# A minibinder against a helix of carbonic anhydrase

A glutamate, set just beyond a run of hydrophobic side chains on one helix, marked this site on the carbonic anhydrase of Lignipirellula cremea. All structures and outcomes described here were computed by a prediction model, not measured, and may not reflect real binding.

Target sequence: MFAVMQNTGLRPLEQVQEQASSIASRGSRPASLWWTCADDVWDSALESITPERSAIRLSTPRLKGPEAIVQVQEALDYSVQDIGVQHLVLCGHSRCSGLHSAPKTASNSDAHVNPLVRGVMRREKENRDAQSALLQNLRLIADCSTVANAVAAGTLTLHAIFYLAESGVFLRFDEVGSKFVSFD

Starting binder: MSGLKLLRKLEMFVDDKDLGIKYIIFLELFDDLKDDNFIIIVRIFSMRGKIMYSDYQIFQEEDTARSTFKEVAEAFIKHFGDDSTYKETVF

The predicted pose of the binder on its target:
């Protein structure tokens, strides 16, 4: 059983501070920070893969781009420097409103394709784009000085996971192969 | 499925190494005996058997449905290429 997640609109730093205090009051210490979007898909999905009682969930509506990093910078610094979490996990999922802008299908090449083919290909593209966006964020976080210093010191490990909400399948990013692979 | 008679099926296993995902595509052509039409259904399943995606088209004419099934099957085979293996069955 992990710490109860609070999706109440608290600022990022307050989310981390409140959960760290709650974990400490139960005799544990925070070991990992899990950064997710605000979608309720995460309310039950993370239970199957997060460490009991030692995980803090940082929930924000935006996961994409430098602006997302700015909004969480204080929370990241506090988690890494003051709490000393050992793991930072970026979490994305299929059909995530926080990872995509809803671009129209703008290409005339799609107009010639049977709707069944178009639907399958669009699904594939949306998942590929969401995985790419998550990895872009991982790279941006890795370049933050607080994070970079902790990784270089060997006290922090970065992770990315991608959840296929429609099937319940988790993928993890494998840095050796530079691609997402199934959990085992 | 009660009332549906399966006429043709494409089963395609996809190992999408770029996305890190393995899955199975079923493309099926049915004669809908109850409503006197024809239905093409696409379904995508995870390797654990959970449905990930579904869609369909309905046709009044068998020849149009069969021609459309062939076009869709060929498009999937072409698109997934070496990342896939497949089996077609005629009933």
């Amino acid at each position: 059983m992990f710490a109860v997640m609070q999706n109440t609109g608290l600022r990022p730093l307050e989310q981390v501070q409140e959960q760290a205090s709650s974990i400490a009051s139960r005799g544990s210490r925070p070991a990992s920070l899990w950064w997710t979007c605000a979608d309720d898909v995460w309310d039950s999905a993370l239970e199957s893969i997060t460490p009991e009682r030692s995980a803090i969930r940082l929930s924000t509506p935006r996961l994409k781009g430098p602006e997302a990093i700015v909004q969480v910078q204080e929370a990241l610094d506090y988690s890494v420097q003051d709490i000393g979490v050992q793991h930072l996990v970026l979490c994305g999922h299929s059909r995530c409103s926080g990872l995509h802008s809803a671009p129209k299908t703008a290409s005339n090449s799609d107009a010639h394709v049977n709707p069944l083919v178009r639907g399958v290909m669009r699904r594939e593209k949306e998942n590929r784009d969401a995985q790419s966006a998550l990895l872009q964020n991982l790279r941006l976080i890795a370049d933050c000085s607080t994070v970079a210093n902790a990784v270089a010191a060997g006290t922090l490990t970065l992770h990315a996971i991608f959840y296929l909400a429609e099937s319940g399948v988790f993928l993890r990013f494998d840095e050796v192969g530079s691609k997402f692979v199934s959990f085992d | 499925m009660s009332g549906l008679k399966l006429l043709r099926k494409l089963e395609m296993f996809v190992d999408d190494k770029d996305l890190g995902i393995k899955y199975i595509i079923f493309l099926e052509l049915f004669d809908d005996l109850k409503d006197d039409n024809f239905i093409i259904i696409v379904r995508i399943f995870s390797m654990r058997g959970k449905i990930m995606y579904s869609d369909y088209q309905i046709f009044q004419e068998e020849d149009t449905a069969r021609s459309t099934f062939k076009e869709v099957a060929e498009a999937f085979i072409k698109h997934f290429g070496d990342d896939s293996t497949y089996k077609e069955t005629v009933f």

That glutamate, E124, followed L116, V117, V120 and M121 along the target's helix. The 91-residue binder covered the hydrophobic stretch with its sheet and a helix, while its loops reached the target's Q131 and S167. Each round altered the baseline, the best design so far. Residues numbered above 100 belong to the target, the rest to the binder.

## 1. Q57->N and V72->Y

With Q57->N and V72->Y, predicted binding was greatly reduced. On the binder's fourth strand, Q57 had hydrogen-bonded to the target's N114 and rested against L116, while helical V72 met N114 and V117. The model could not place the variant reliably. A shorter amide may have fallen out of reach, or the tyrosine may have crowded the site.

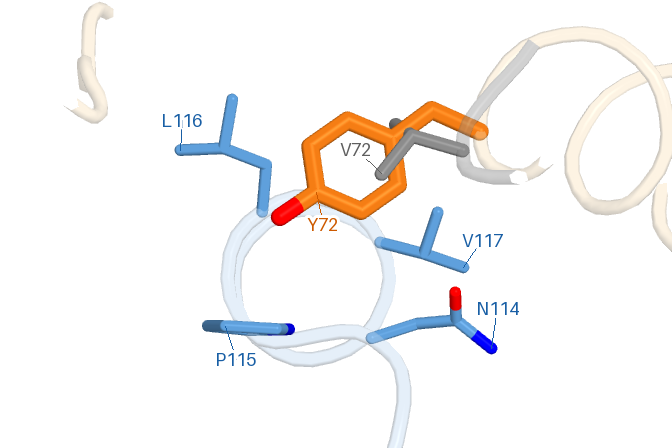
V72->Y near target N114, L116 and V117, with the old side chain gray, the new one orange and target residues blue. Each close-up shows one of several predicted models, with close polar atoms joined by dashes; the text counts only contacts that most of the models share.

## 2. I40->K and D55->E

The substitutions I40->K and D55->E were far inferior by the score. Both original residues had touched the target's L116 from adjacent strands, and the variant had no dependable binding mode. Burying a lysine against leucine would be costly, although the longer acid could also have interfered.

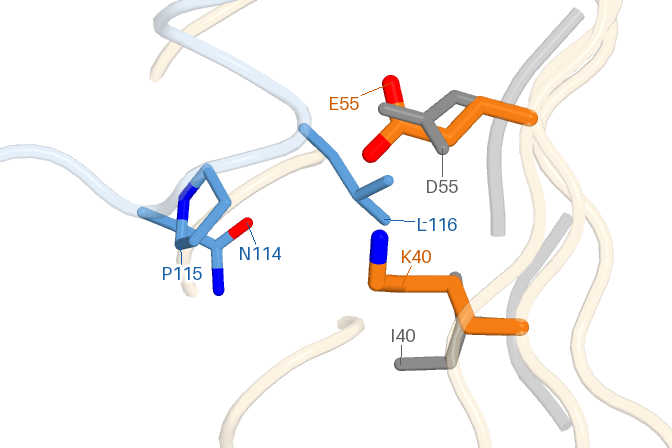
D55->E and I40->K near target N114, P115 and L116, with the variant superimposed on the earlier design's pose.

## 3. K17->H and I21->K

Combining K17->H with I21->K reduced predicted binding. Loop position 17 remained peripheral. On the second strand, K21 kept isoleucine's contact with the target's L164 but brought a positive charge near R123, a possible source of repulsion. The binder's Y23 gained a hydrogen bond to E124, while H79 lost its own and L19 lost its backbone bond to Q131.

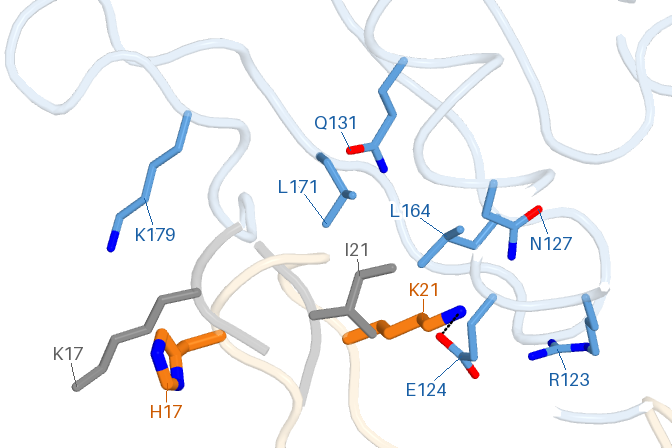
I21->K and K17->H with target R123, E124, L164 and K179.

## 4. I51->E and Y56->K

The variant carrying I51->E and Y56->K was superior by the score and became the baseline. Loop position 51 only grazed the target's E166, and strand position 56 only grazed L116, both before and after. Contacts did not explain the gain, though charged side chains may have suited these marginal positions better than hydrophobic ones.

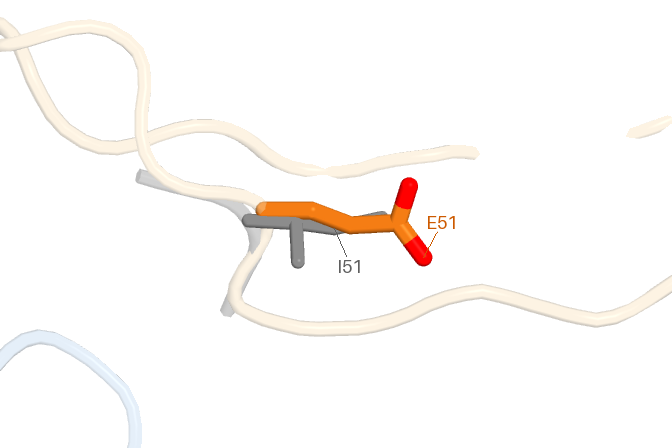
I51->E, with no target residue near enough to be drawn.

## 5. A75->G

After A75->G, predicted binding was essentially unchanged, and the baseline stood. Removing this methyl group from the binder's helix loosened contact with the target's V117. New contacts, of V72 with L116 and F80 with V120, may have compensated.

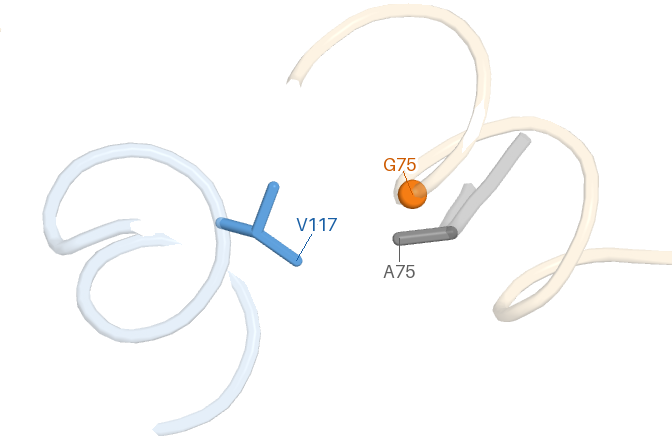
A75->G beside target V117.

## 6. K50->R

The substitution K50->R was neutral by the score and was not kept. Either residue lay against the target's E166 and S167, consistent with two long, positive side chains being interchangeable in this binder loop.

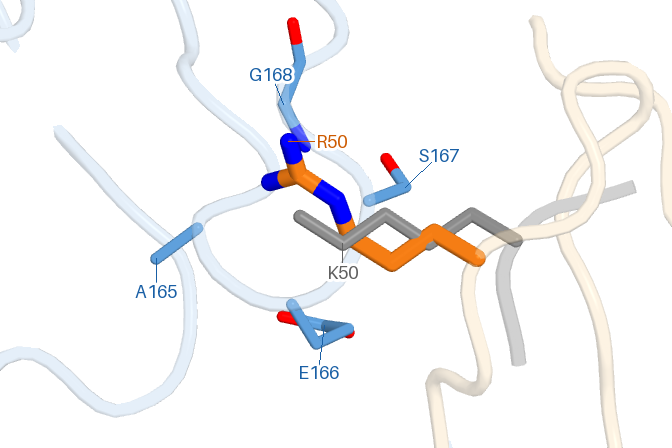
K50->R beside target E166 and S167.

## 7. M52->I

With M52->I, predicted binding stayed about level, and methionine remained. On the fourth strand, the branched isoleucine met the target's E166 and S167 just as the flexible methionine had.

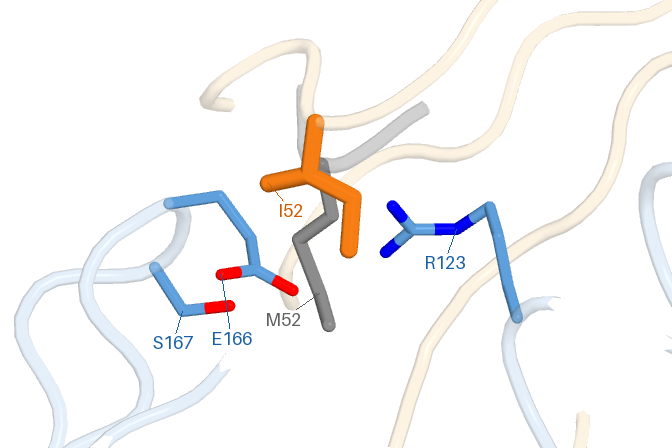
M52->I with target R123, E166 and S167.

## 8. I40->M and K50->Y

The pair I40->M and K50->Y proved inferior by the score. Methionine still touched the target's L116, whereas tyrosine retained S167 but lost E166. Removing a positive charge beside that glutamate may have hurt, as may replacing a strand-favoring isoleucine.

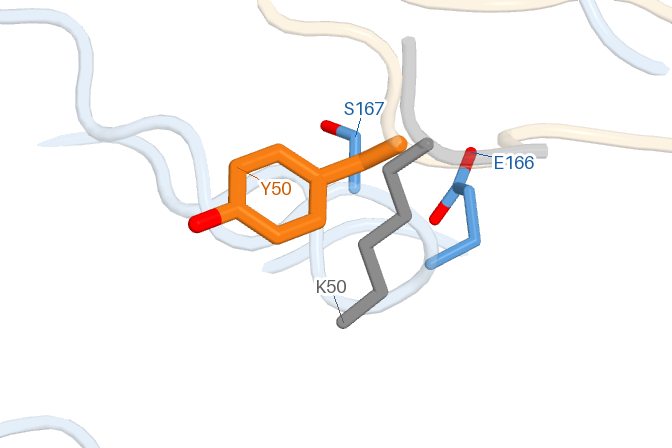
K50->Y beside target E166 and S167.

## 9. D16->N

The single substitution D16->N improved predicted binding and was carried forward. On the first strand, aspartate had held a negative charge close to the target's E124. Asparagine, similar in size but neutral and able to donate a hydrogen bond, bonded to that glutamate instead. A likely repulsion had thus become an attraction. Nearby, the binder's L19 settled against Q131, and I21 took over its contact with N127.

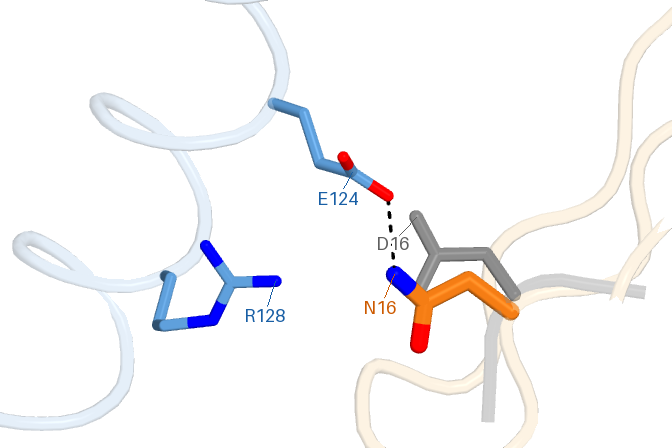
D16->N with target E124 and R128.

## 10. I25->L and M52->I

Together, I25->L and M52->I were superior by the score and formed the next baseline. On the second strand, I25 had scarcely reached the target's V120; leucine, branching farther from the backbone, fitted against it. I52 kept E166 but lost S167, and K50 loosened from both. Because M52->I alone had been neutral on the previous baseline, leucine was the likelier source of the gain.

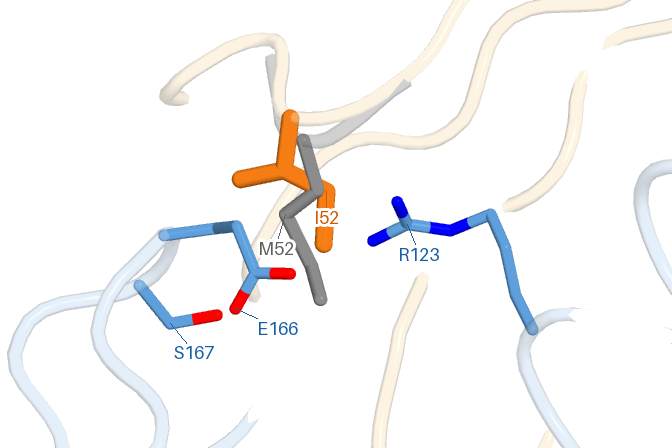
M52->I with target R123, E166 and S167.

## 11. D18->I and L19->R

Introducing D18->I and L19->R into a binder loop sharply reduced predicted binding. I18 gained contact with the target's K179. However, L19 had lain against R128 and Q131, with a backbone hydrogen bond to the latter, and arginine replaced these interactions with a like charge near R128. The bond from N16 to E124 also vanished. Repulsion plausibly disturbed this edge, though neither substitution was tested alone.

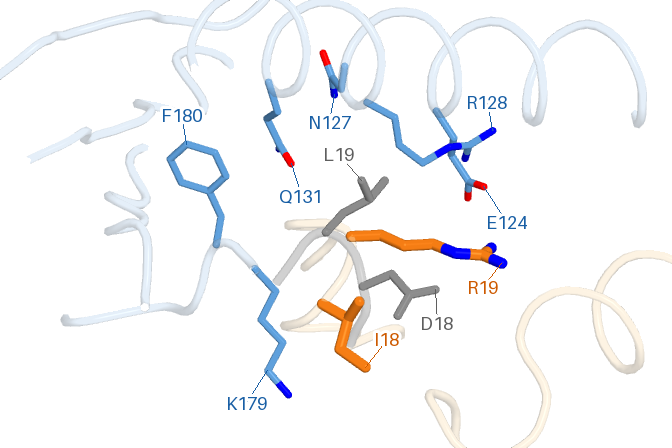
L19->R and D18->I with target R128, Q131 and K179.

## 12. D35->N and R48->K

The loop substitutions D35->N and R48->K left the score about the same and were dropped. Position 35 had no persistent target contact in either form. Lysine gave up arginine's faint contact with the target's S167 and G168, which apparently mattered little.

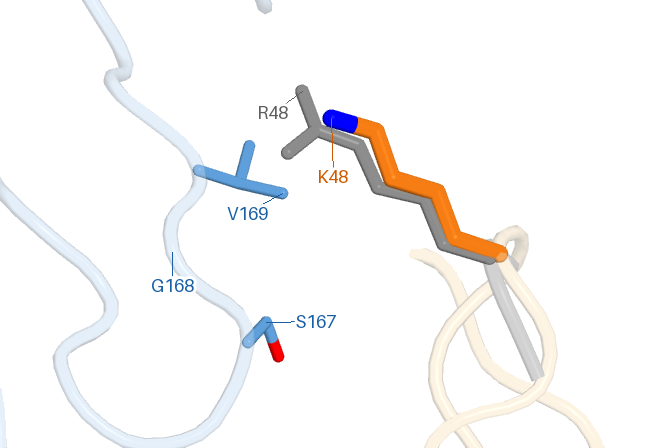
R48->K near target S167, G168 and V169.

## 13. Y53->I

Predicted binding fell with Y53->I. Isoleucine on the fourth strand still touched the target's V120 and R123, but the binder's L25 lost V120 and L19 shifted away from Q131. The broad aromatic ring may have supported the surrounding fit in a way the smaller side chain could not.

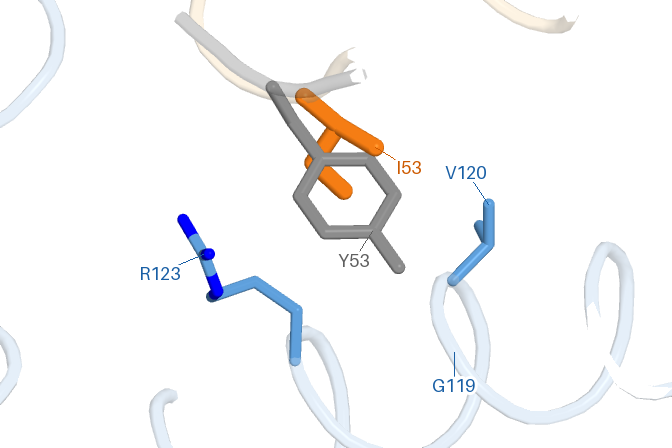
Y53->I with target G119, V120 and R123.

## 14. L27->V

The substitution L27->V made little difference to the score and was not adopted. Shortening this second-strand residue removed a glancing contact with the target's L116. The contacts of L25 with V120 and S46 with S167 also lapsed, without evident cost.

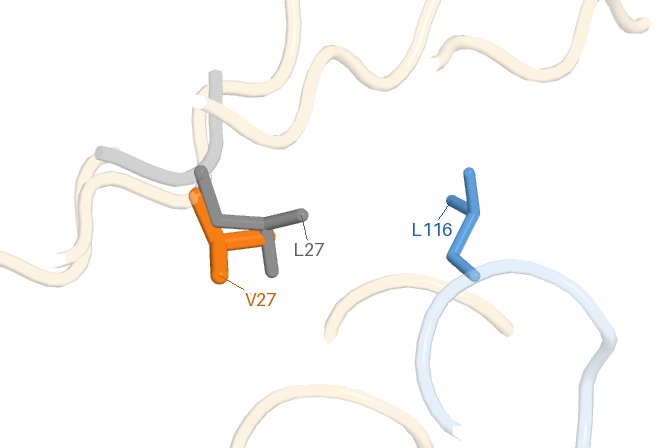
L27->V near target L116.

## 15. L25->V and R48->P

With L25->V and R48->P, the design was far inferior by the score. Valine no longer reached the target's V120, proline lost the slight contact with S167 and G168, and the bond from N16 to E124 disappeared. Since losing similar contacts had been tolerated in rounds 12 and 14, strain from proline or a cavity left by valine may have contributed.

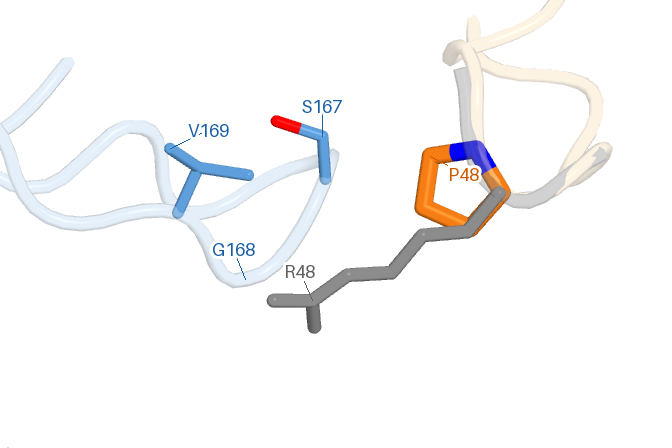
R48->P near target S167, G168 and V169.

## 16. I21->R and I40->T

The combination of I21->R and I40->T reduced predicted binding. Arginine kept the contacts with the target's N127 and L164 and added salt bridges to E124 and E166, while threonine still touched L116. Those bridges may not have repaid the cost of placing polar groups against two leucines.

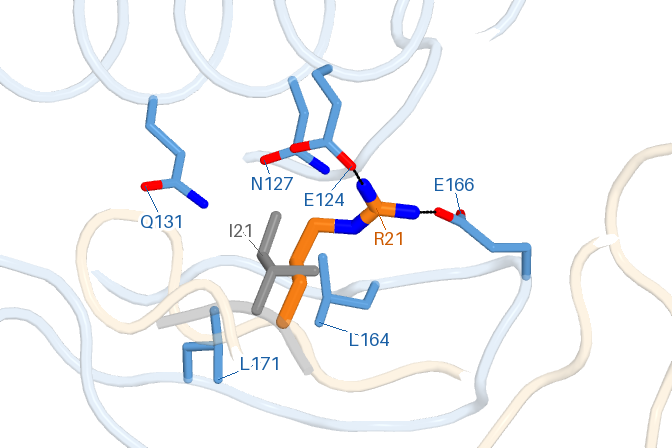
I21->R with target E124, N127, L164 and E166.

## 17. F76->M

After F76->M, the score held roughly steady, so phenylalanine stayed. Methionine on the binder's helix preserved the contacts with the target's V117 and V120, suggesting that an aromatic ring was unnecessary here. Around V120, F80 gained contact as I44 and Y53 lost it.

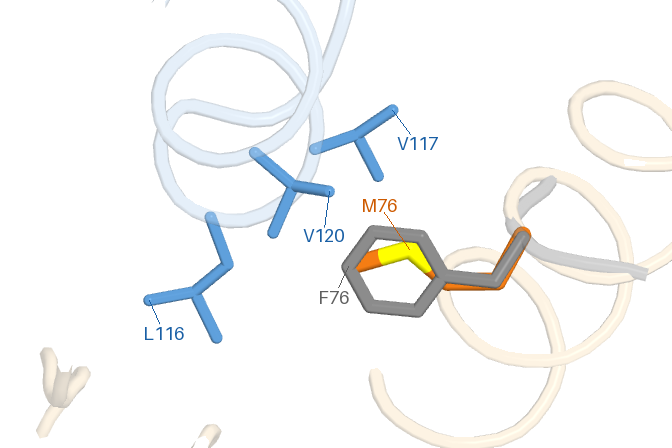
F76->M with target L116, V117 and V120.

## 18. I21->L and Q57->L

The variant with I21->L and Q57->L was inferior by the score. L21 met the target's N127 and L164 as isoleucine had. L57 still touched L116 but could not form glutamine's hydrogen bond to N114. That loss was the clearest explanation, although the altered branching at position 21 could have contributed.

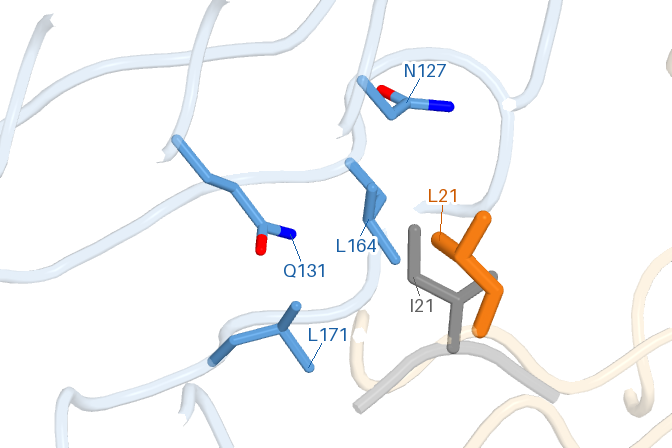
I21->L with target N127, Q131, L164 and L171.

## The resulting design

The best design was the baseline from round 10, carrying D16->N, I25->L, I51->E, M52->I and Y56->K. It was far superior to the start by the score, and its interface was modelled with confidence.

Final binder: MSGLKLLRKLEMFVDNKDLGIKYILFLELFDDLKDDNFIIIVRIFSMRGKEIYSDKQIFQEEDTARSTFKEVAEAFIKHFGDDSTYKETVF

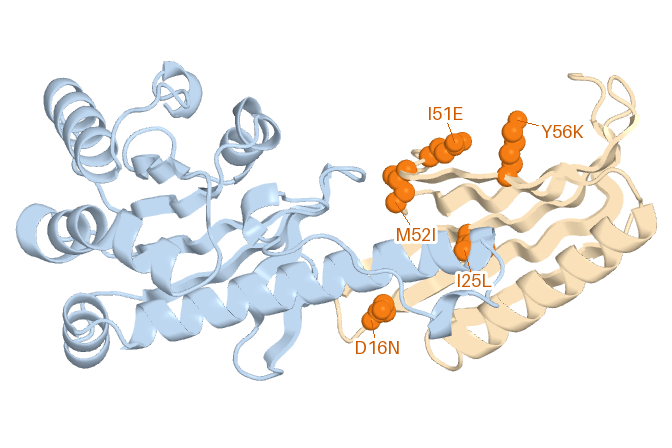
The final complex, with the target pale blue, the binder pale orange and side chains that differ from the start as orange spheres.

## What the target wanted

The predictions favored hydrophobic cover for the target's helix: binder I40 and V42 against L116, V72 and A75 against V117, and L25, I44 and Y53 against V120. Position 76 bridged V117 and V120 with either phenylalanine or methionine, whereas position 53 preferred tyrosine to isoleucine. Toward the edge, I21 covered L164, and L19 lay against R128 and Q131.

Around this core, the model favored well-placed hydrogen bonds: N16 and H79 to the target's E124, Q57 to N114, the L19 backbone to Q131, and K50 to the E166 backbone. Position 50 accepted lysine or arginine, and the marginal positions 51 and 56 did well with charged residues.

The clearest feature to avoid was an acid facing E124. Positive charges near R123 or R128, polar residues at 21 or 40, replacement of Q57, tyrosine at 72 and proline at 48 also accompanied reduced predicted binding, though only in paired substitutions. Even new salt bridges did not guarantee a better prediction.